Student: We have two sequences, beginning with the target, the PTS transporter subunit EIIB from Enterococcus: MDYAKLASDIILAVGKDNLIAAAHCATRLRLVLKDNTKVNQKALDENPNVKGTFKIDGQYQVIIGAGDVNFVYDELIKKLAFQSFQQTT

The starting binder is a nanobody, numbered sequentially along its chain rather than by an antibody scheme: QVQLVESGGGLVQAGDSLRLSCAASGLTSSITLLGWFRQAPGREREFVASINLRSGKIYGTDSVKGRFAISRDNAKNTMYLQMNSLKPEDTAVYYCAAFDPDREEGSGFYWGQGTQVTVSS

A model of the two together, with the target as the first chain:
């Protein structure tokens, strides 16, 4: 599994400007989005590395799988955090 | 313990303004975001607006952009949602929310009890 590519695919599917915050549990990314209806659901449904998605109380959750989710989350945070950090220098 | 108490809801007419307040107490250092969500009957709870507590960056969903403004009074630990040019489709229960990415319960959210906003045509 290419974790950096999967993180990029998820950001593209949910929209970079739509993604407000992220966390993860043992198997799932937990994403806080501005608007859950703007997610390219078909792109996520067709991604072989996305095991499922669901919406719960203001979050959009993406099922990755145990172990893999940690690496995908780290890549996702790097893509968002490095851009913000570098912009302030 | 985290407590969130909303106030300021009511029945108004289309085009009116309303200001919601959220009194927040017991916020932990792991909470990264305060915000407003809303839920109309039979619909999913949806994001409205938020403030990132570290950066002060404000986010708002497109359907309320230019009409709603979120702000925070740090001295009073109170968050506000100024709602202008209200439409019947804004009718919902409005919830104050705090997001803690480290919290397992409630998918990381603390919720208030909600305040009803009803906008008649």

Where do they meet?

Tutor: On the target's strands, around I20 to H24, R30, V32 and Q59, with nearby loops and helical Y73. The binder's framework contributes, as do CDR2 Y59 and CDR3 F99, P101, S107 and F109. All structures and binding outcomes here are computed, not measured. Each step is compared with the parent, the best design so far.

Student: Do L53A and I58T in CDR2, with S107G in CDR3, improve, impair or maintain binding?

Tutor: They likely impair it. Binder L53 and I58 have no steady contacts to lose, but S107 hydrogen-bonds to target R30, Q59 and Q61. The variant has no reliable pose, so the cause is unclear.

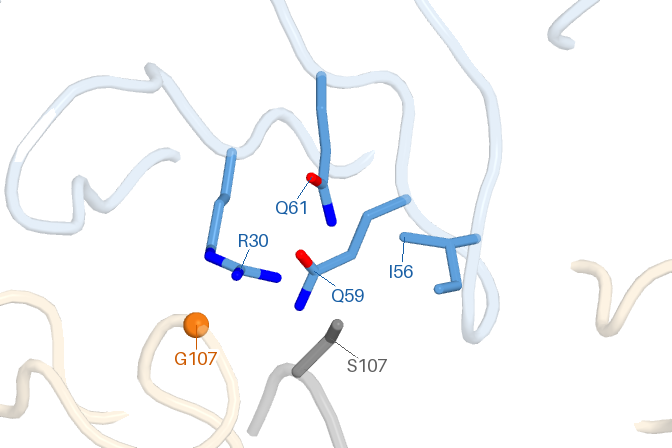
S107G near target R30, Q59 and Q61, with the old side chain gray, the new orange and target residues blue. The close-ups each come from a single predicted structure, whose polar contacts are dashed; the text goes by what most predictions agree on, which may be fewer bonds.

Student: In which direction do F99V, D102R and S107G, all in CDR3, push binding?

Tutor: Sharply upward, by prediction, giving a new parent. Binder F99 rested on target A21 and V32; the smaller valine grazes A22 and A23. G107 trades serine's hydrogen bonds for light contact with target A23 to C25 and R30, while position 102 still makes no steady contact.

The pose shifts. Framework F47 leaves target K34, but F37 gains target V32, and R45 packs against target D57 and forms a backbone hydrogen bond with G58. Smaller side chains may allow this seating, though S107G was also in the losing first step.

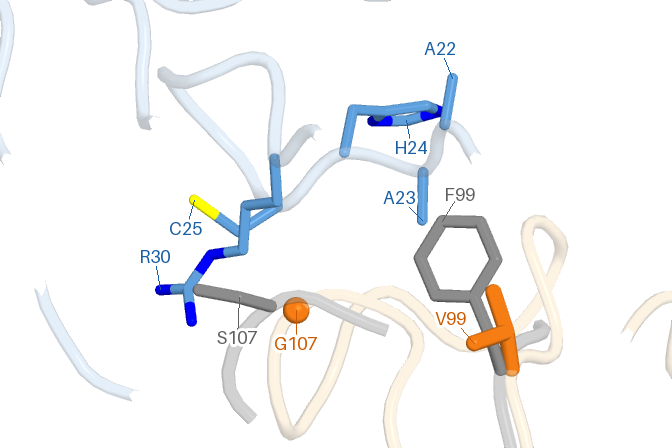
S107G and F99V near target A22 to C25 and R30, with the old binder overlaid on the new pose.

Student: Do S50W, N52Y and K57Q in CDR2 sacrifice binding strength?

Tutor: Yes, a great deal in the prediction, and no dependable pose emerges. Of the three, only binder S50 touched the target, lightly, at I20. Tryptophan may be too bulky there.

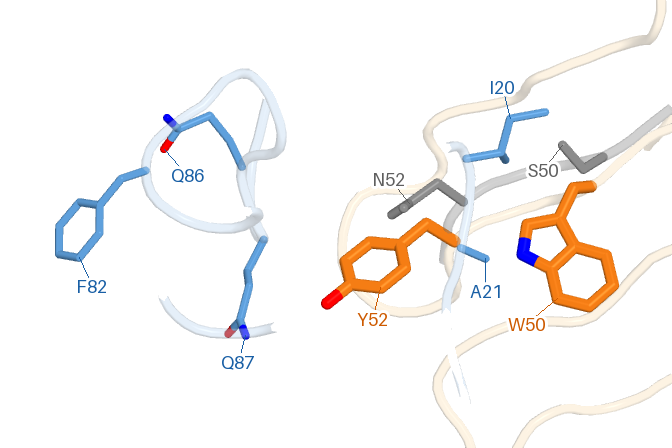
S50W and N52Y with target I20, A21 and F82.

Student: If a variant with T32W, Y59N and E104N were built, would it beat the parent?

Tutor: Probably not; it is predicted to fall far short. CDR1 W32 gains a contact with target A21, but binder N59 keeps only I20 of tyrosine's partners, I20 and K34. In CDR3, position 104 loses target C25 and P101 loses Y73. The new contact seems poor compensation.

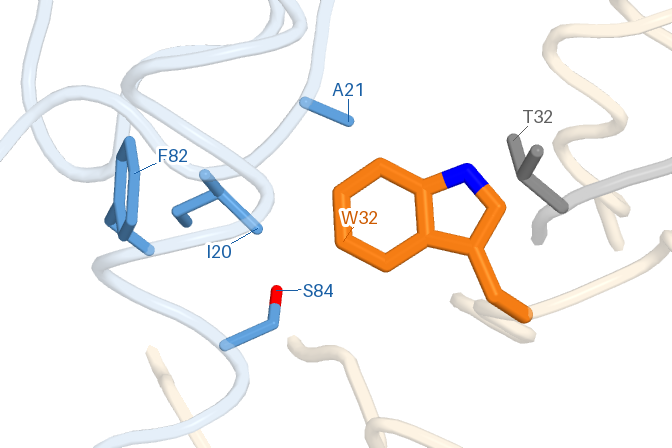
T32W with target I20, A21, F82 and S84.

Student: In what direction, if any, would T32W, P101Q and G107E move binding?

Tutor: Far downward in the model, with a shifted pose. Binder W32 lies against target A21 and A22, but Q101 only brushes Y73, where proline packed. Binder E107 reaches target R30 yet sits near D57, whose like charge may repel it.

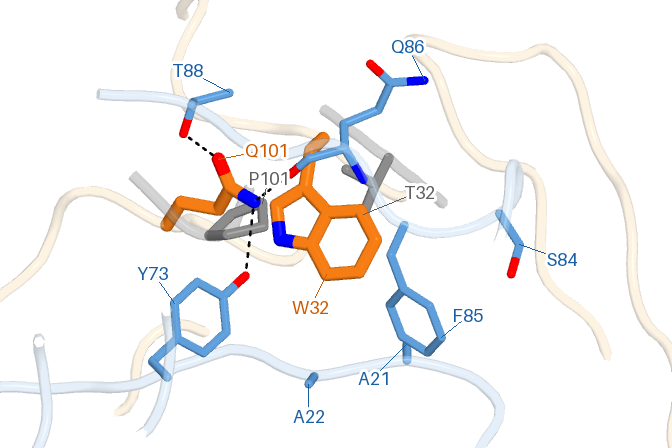
P101Q and T32W with target A21, A22, Y73 and Q86.

Student: What is your estimate for S55D in CDR2 with E104T in CDR3?

Tutor: Binding likely improves, and this becomes the parent. Binder position 55 has no steady contact either way. Position 104 moves from target C25 to H24, whose ring may suit a compact, neutral threonine, but the two substitutions aren't separated.

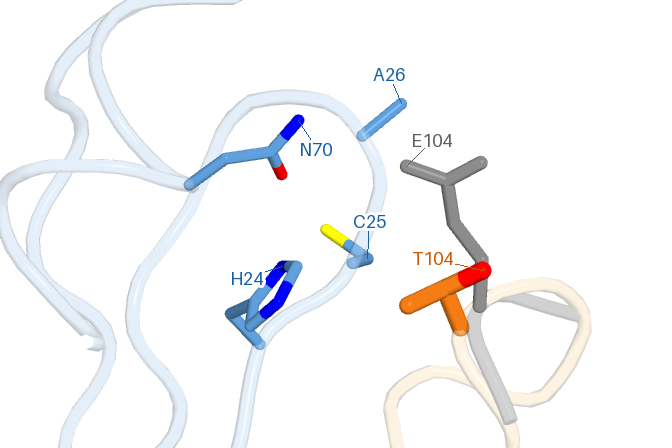
E104T near target H24 and C25.

Student: Which way do L33F, S50A and G107R push binding?

Tutor: Steeply downward, as modelled. CDR1 F33 packs against target I20, A21 and V32, where leucine only grazed the first two, and binder A50 still skims I20. Binder R107 keeps only H24 of glycine's target neighbours. Arginine may fit badly there; extra packing elsewhere doesn't rescue the design.

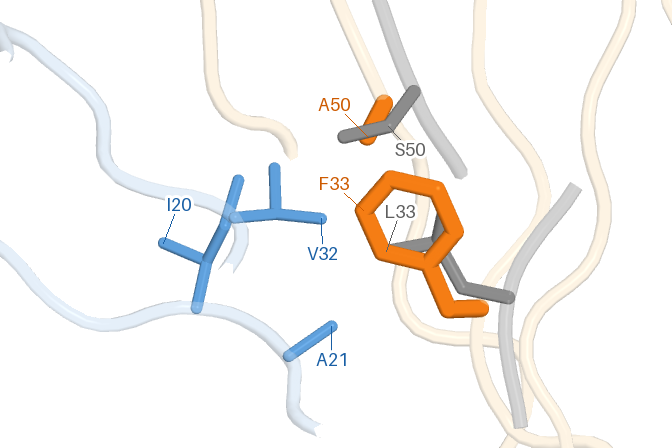
L33F and S50A with target I20, A21 and V32.

Student: Do S50F and G107D cost binding strength?

Tutor: Yes, the predicted cost is large, and the pose is uncertain. Binder S50 lay lightly against target I20, and G107 against A23 to C25 and R30. Either replacement could crowd its spot.

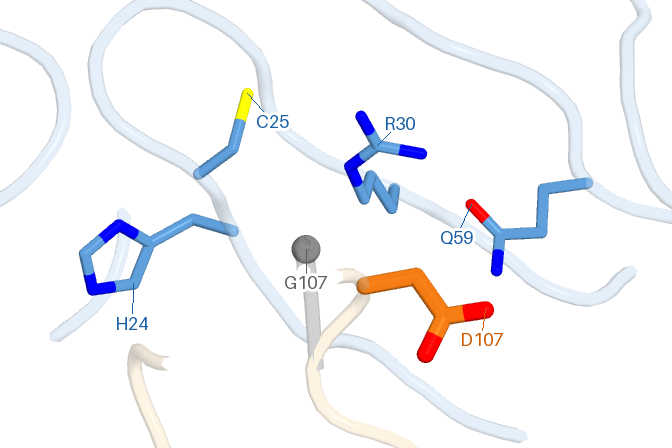
G107D near target H24, C25, R30 and Q59.

Student: Would a variant with Y59K and V99I beat the parent?

Tutor: Probably not; it is expected to trail badly, with no trustworthy pose. Binder Y59 packed on target I20 and K34, so lysine removes a ring and could bring like charges together. Isoleucine also enlarges binder V99, which sits against target A21.

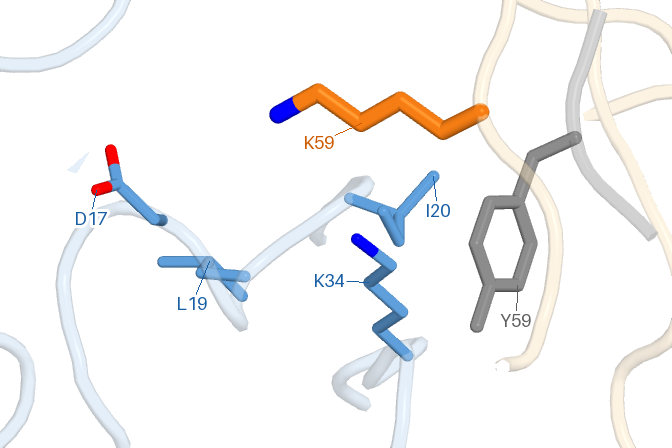
Y59K near target I20 and K34.

Student: Where, if anywhere, would P101W, G108V and F109E in CDR3 move binding?

Tutor: Far downward, by prediction, without a settled pose. Binder P101 and G108 both skimmed target A23, and both grow. F109 covered target V32 and Q59, and charged glutamate is probably a poor partner for that valine.

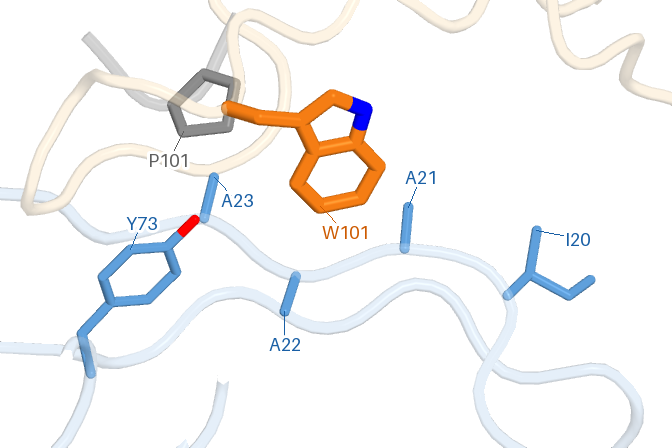
P101W near target A22, A23 and Y73, with the variant overlaid on the earlier pose.

Student: Do I31V in CDR1 and R103Y in CDR3 improve, impair or maintain binding?

Tutor: They likely improve it, and both carry forward into a new parent. Neither position touches the target steadily, before or after, so contacts don't explain the gain.

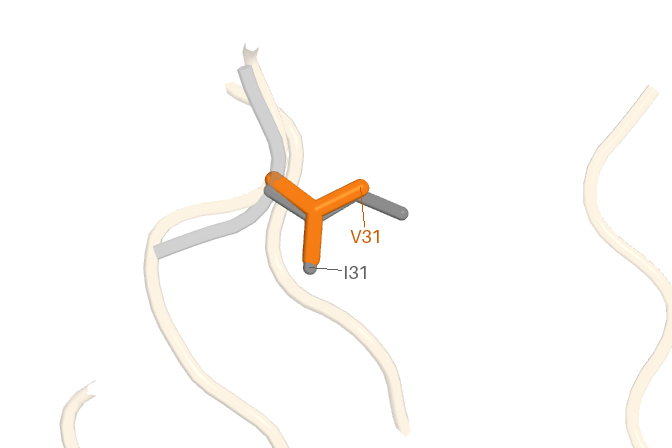
I31V, with no target residue close enough to draw.

Student: In which direction do V99F and T104D push binding?

Tutor: Strongly downward in the prediction. Binder F99 packs on target A21, A23 and V32, more than valine did, while D104 loses threonine's light touch on H24 and C25. The pose shifts: framework F47 regains target K34 and D62 pairs with target K38, but F37 loses V32 and R45 loses D57 and G58.

That largely undoes the second step's rearrangement, suggesting that phenylalanine competes with binder F37 for target V32. T104D may share the blame.

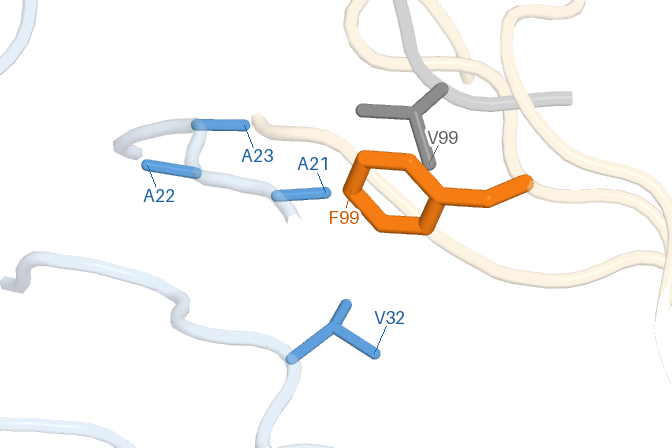
V99F with target A21, A22, A23 and V32.

Student: Do G107N and G108M sacrifice strength?

Tutor: Yes, heavily, the model suggests, and it finds no convincing pose. Both binder glycines skimmed target A23 and H24. Side chains may not fit there, or the loop may need glycine's backbone freedom.

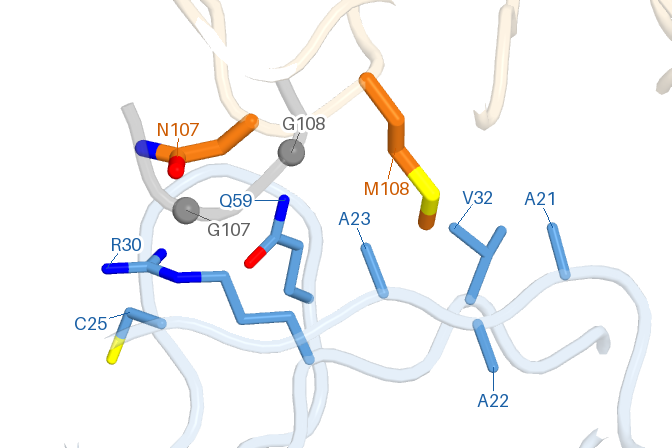
G107N and G108M near target A23, C25, R30 and V32.

Student: Suppose Y59W, G107W and G108Y were built together. Would that beat the parent?

Tutor: Probably not; predicted binding is far weaker and the pose unresolved. Large rings replace the same two glycines, and the binder tyrosine against target I20 and K34 grows too. Crowding is plausible.

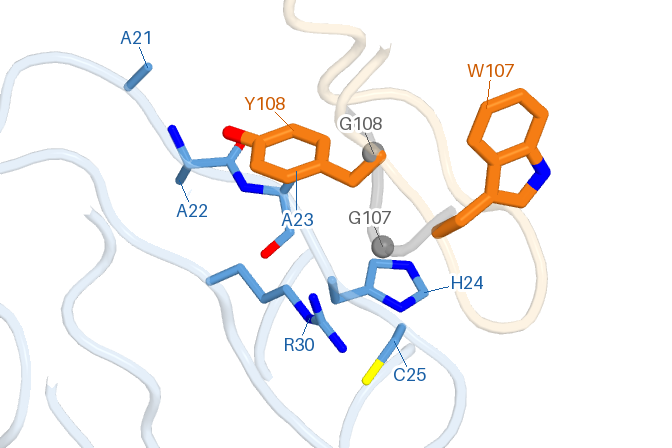
G107W and G108Y near target A21 to C25 and R30, with the variant overlaid on the earlier pose.

Student: In what direction, if any, would S50V and F109T move binding?

Tutor: Well downward, as computed. Binder V50 packs more fully on target I20, and further contacts appear, including a hydrogen bond from binder N52 to I20's backbone. Binder T109 hydrogen-bonds to target Q59 but gives up phenylalanine's packing on Q59 and V32, and framework F47 loses V32 as well. Covering that valine seems to matter more than the added bonds.

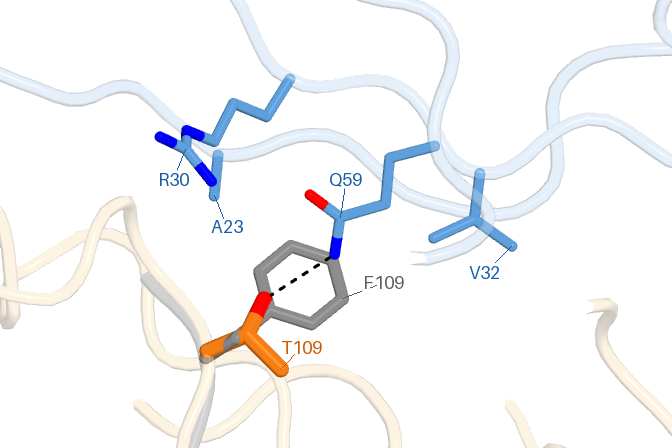
F109T with target A23, R30, V32 and Q59.

Student: And your estimate for P101K, G106P and G107S in CDR3?

Tutor: They likely impair binding severely, leaving no credible pose. Binder P101 packed on target Y73, and both glycines brushed R30. Losing that packing or restricting the loop could be responsible.

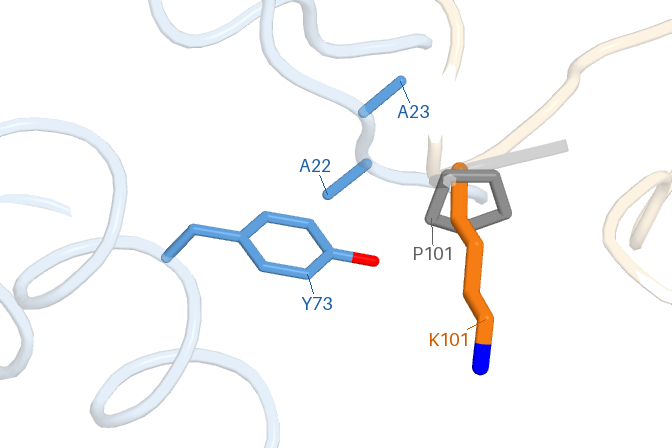
P101K near target A22, A23 and Y73.

Student: Which design comes out best overall?

Tutor: The one from step eleven, carrying I31V, S55D, F99V, D102R, R103Y, E104T and S107G. It has a confidently modelled interface and far better predicted binding than the start: QVQLVESGGGLVQAGDSLRLSCAASGLTSSVTLLGWFRQAPGREREFVASINLRDGKIYGTDSVKGRFAISRDNAKNTMYLQMNSLKPEDTAVYYCAAVDPRYTEGGGFYWGQGTQVTVSS

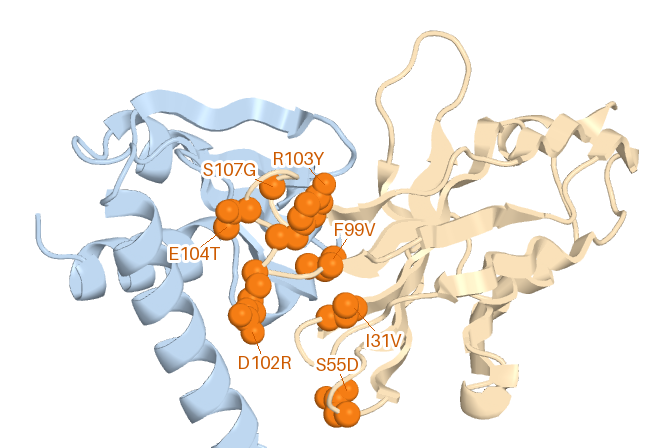
The final complex, with the target pale blue, the binder pale orange and side chains that differ from the start as orange spheres.

Student: So what does this target want from a binder?

Tutor: The predictions favor aromatic cover for its hydrophobic strand residues: binder F37, F47 and F109 on target V32, and binder F47 and Y59 on target I20, with Y59 also against K34. Binder R45 lies along target D57 and G58, and P101 against target Y73.

Facing target A21 to C25, they favor compact binder residues: valine at 99, threonine at 104 and glycine at 107 and 108. They disfavor bulk at those glycines, large rings at 50 and 99, and polar replacements for Y59, P101 or F109. These are inferences, since every step combines substitutions, but added contacts repeatedly fail to help when established packing is lost.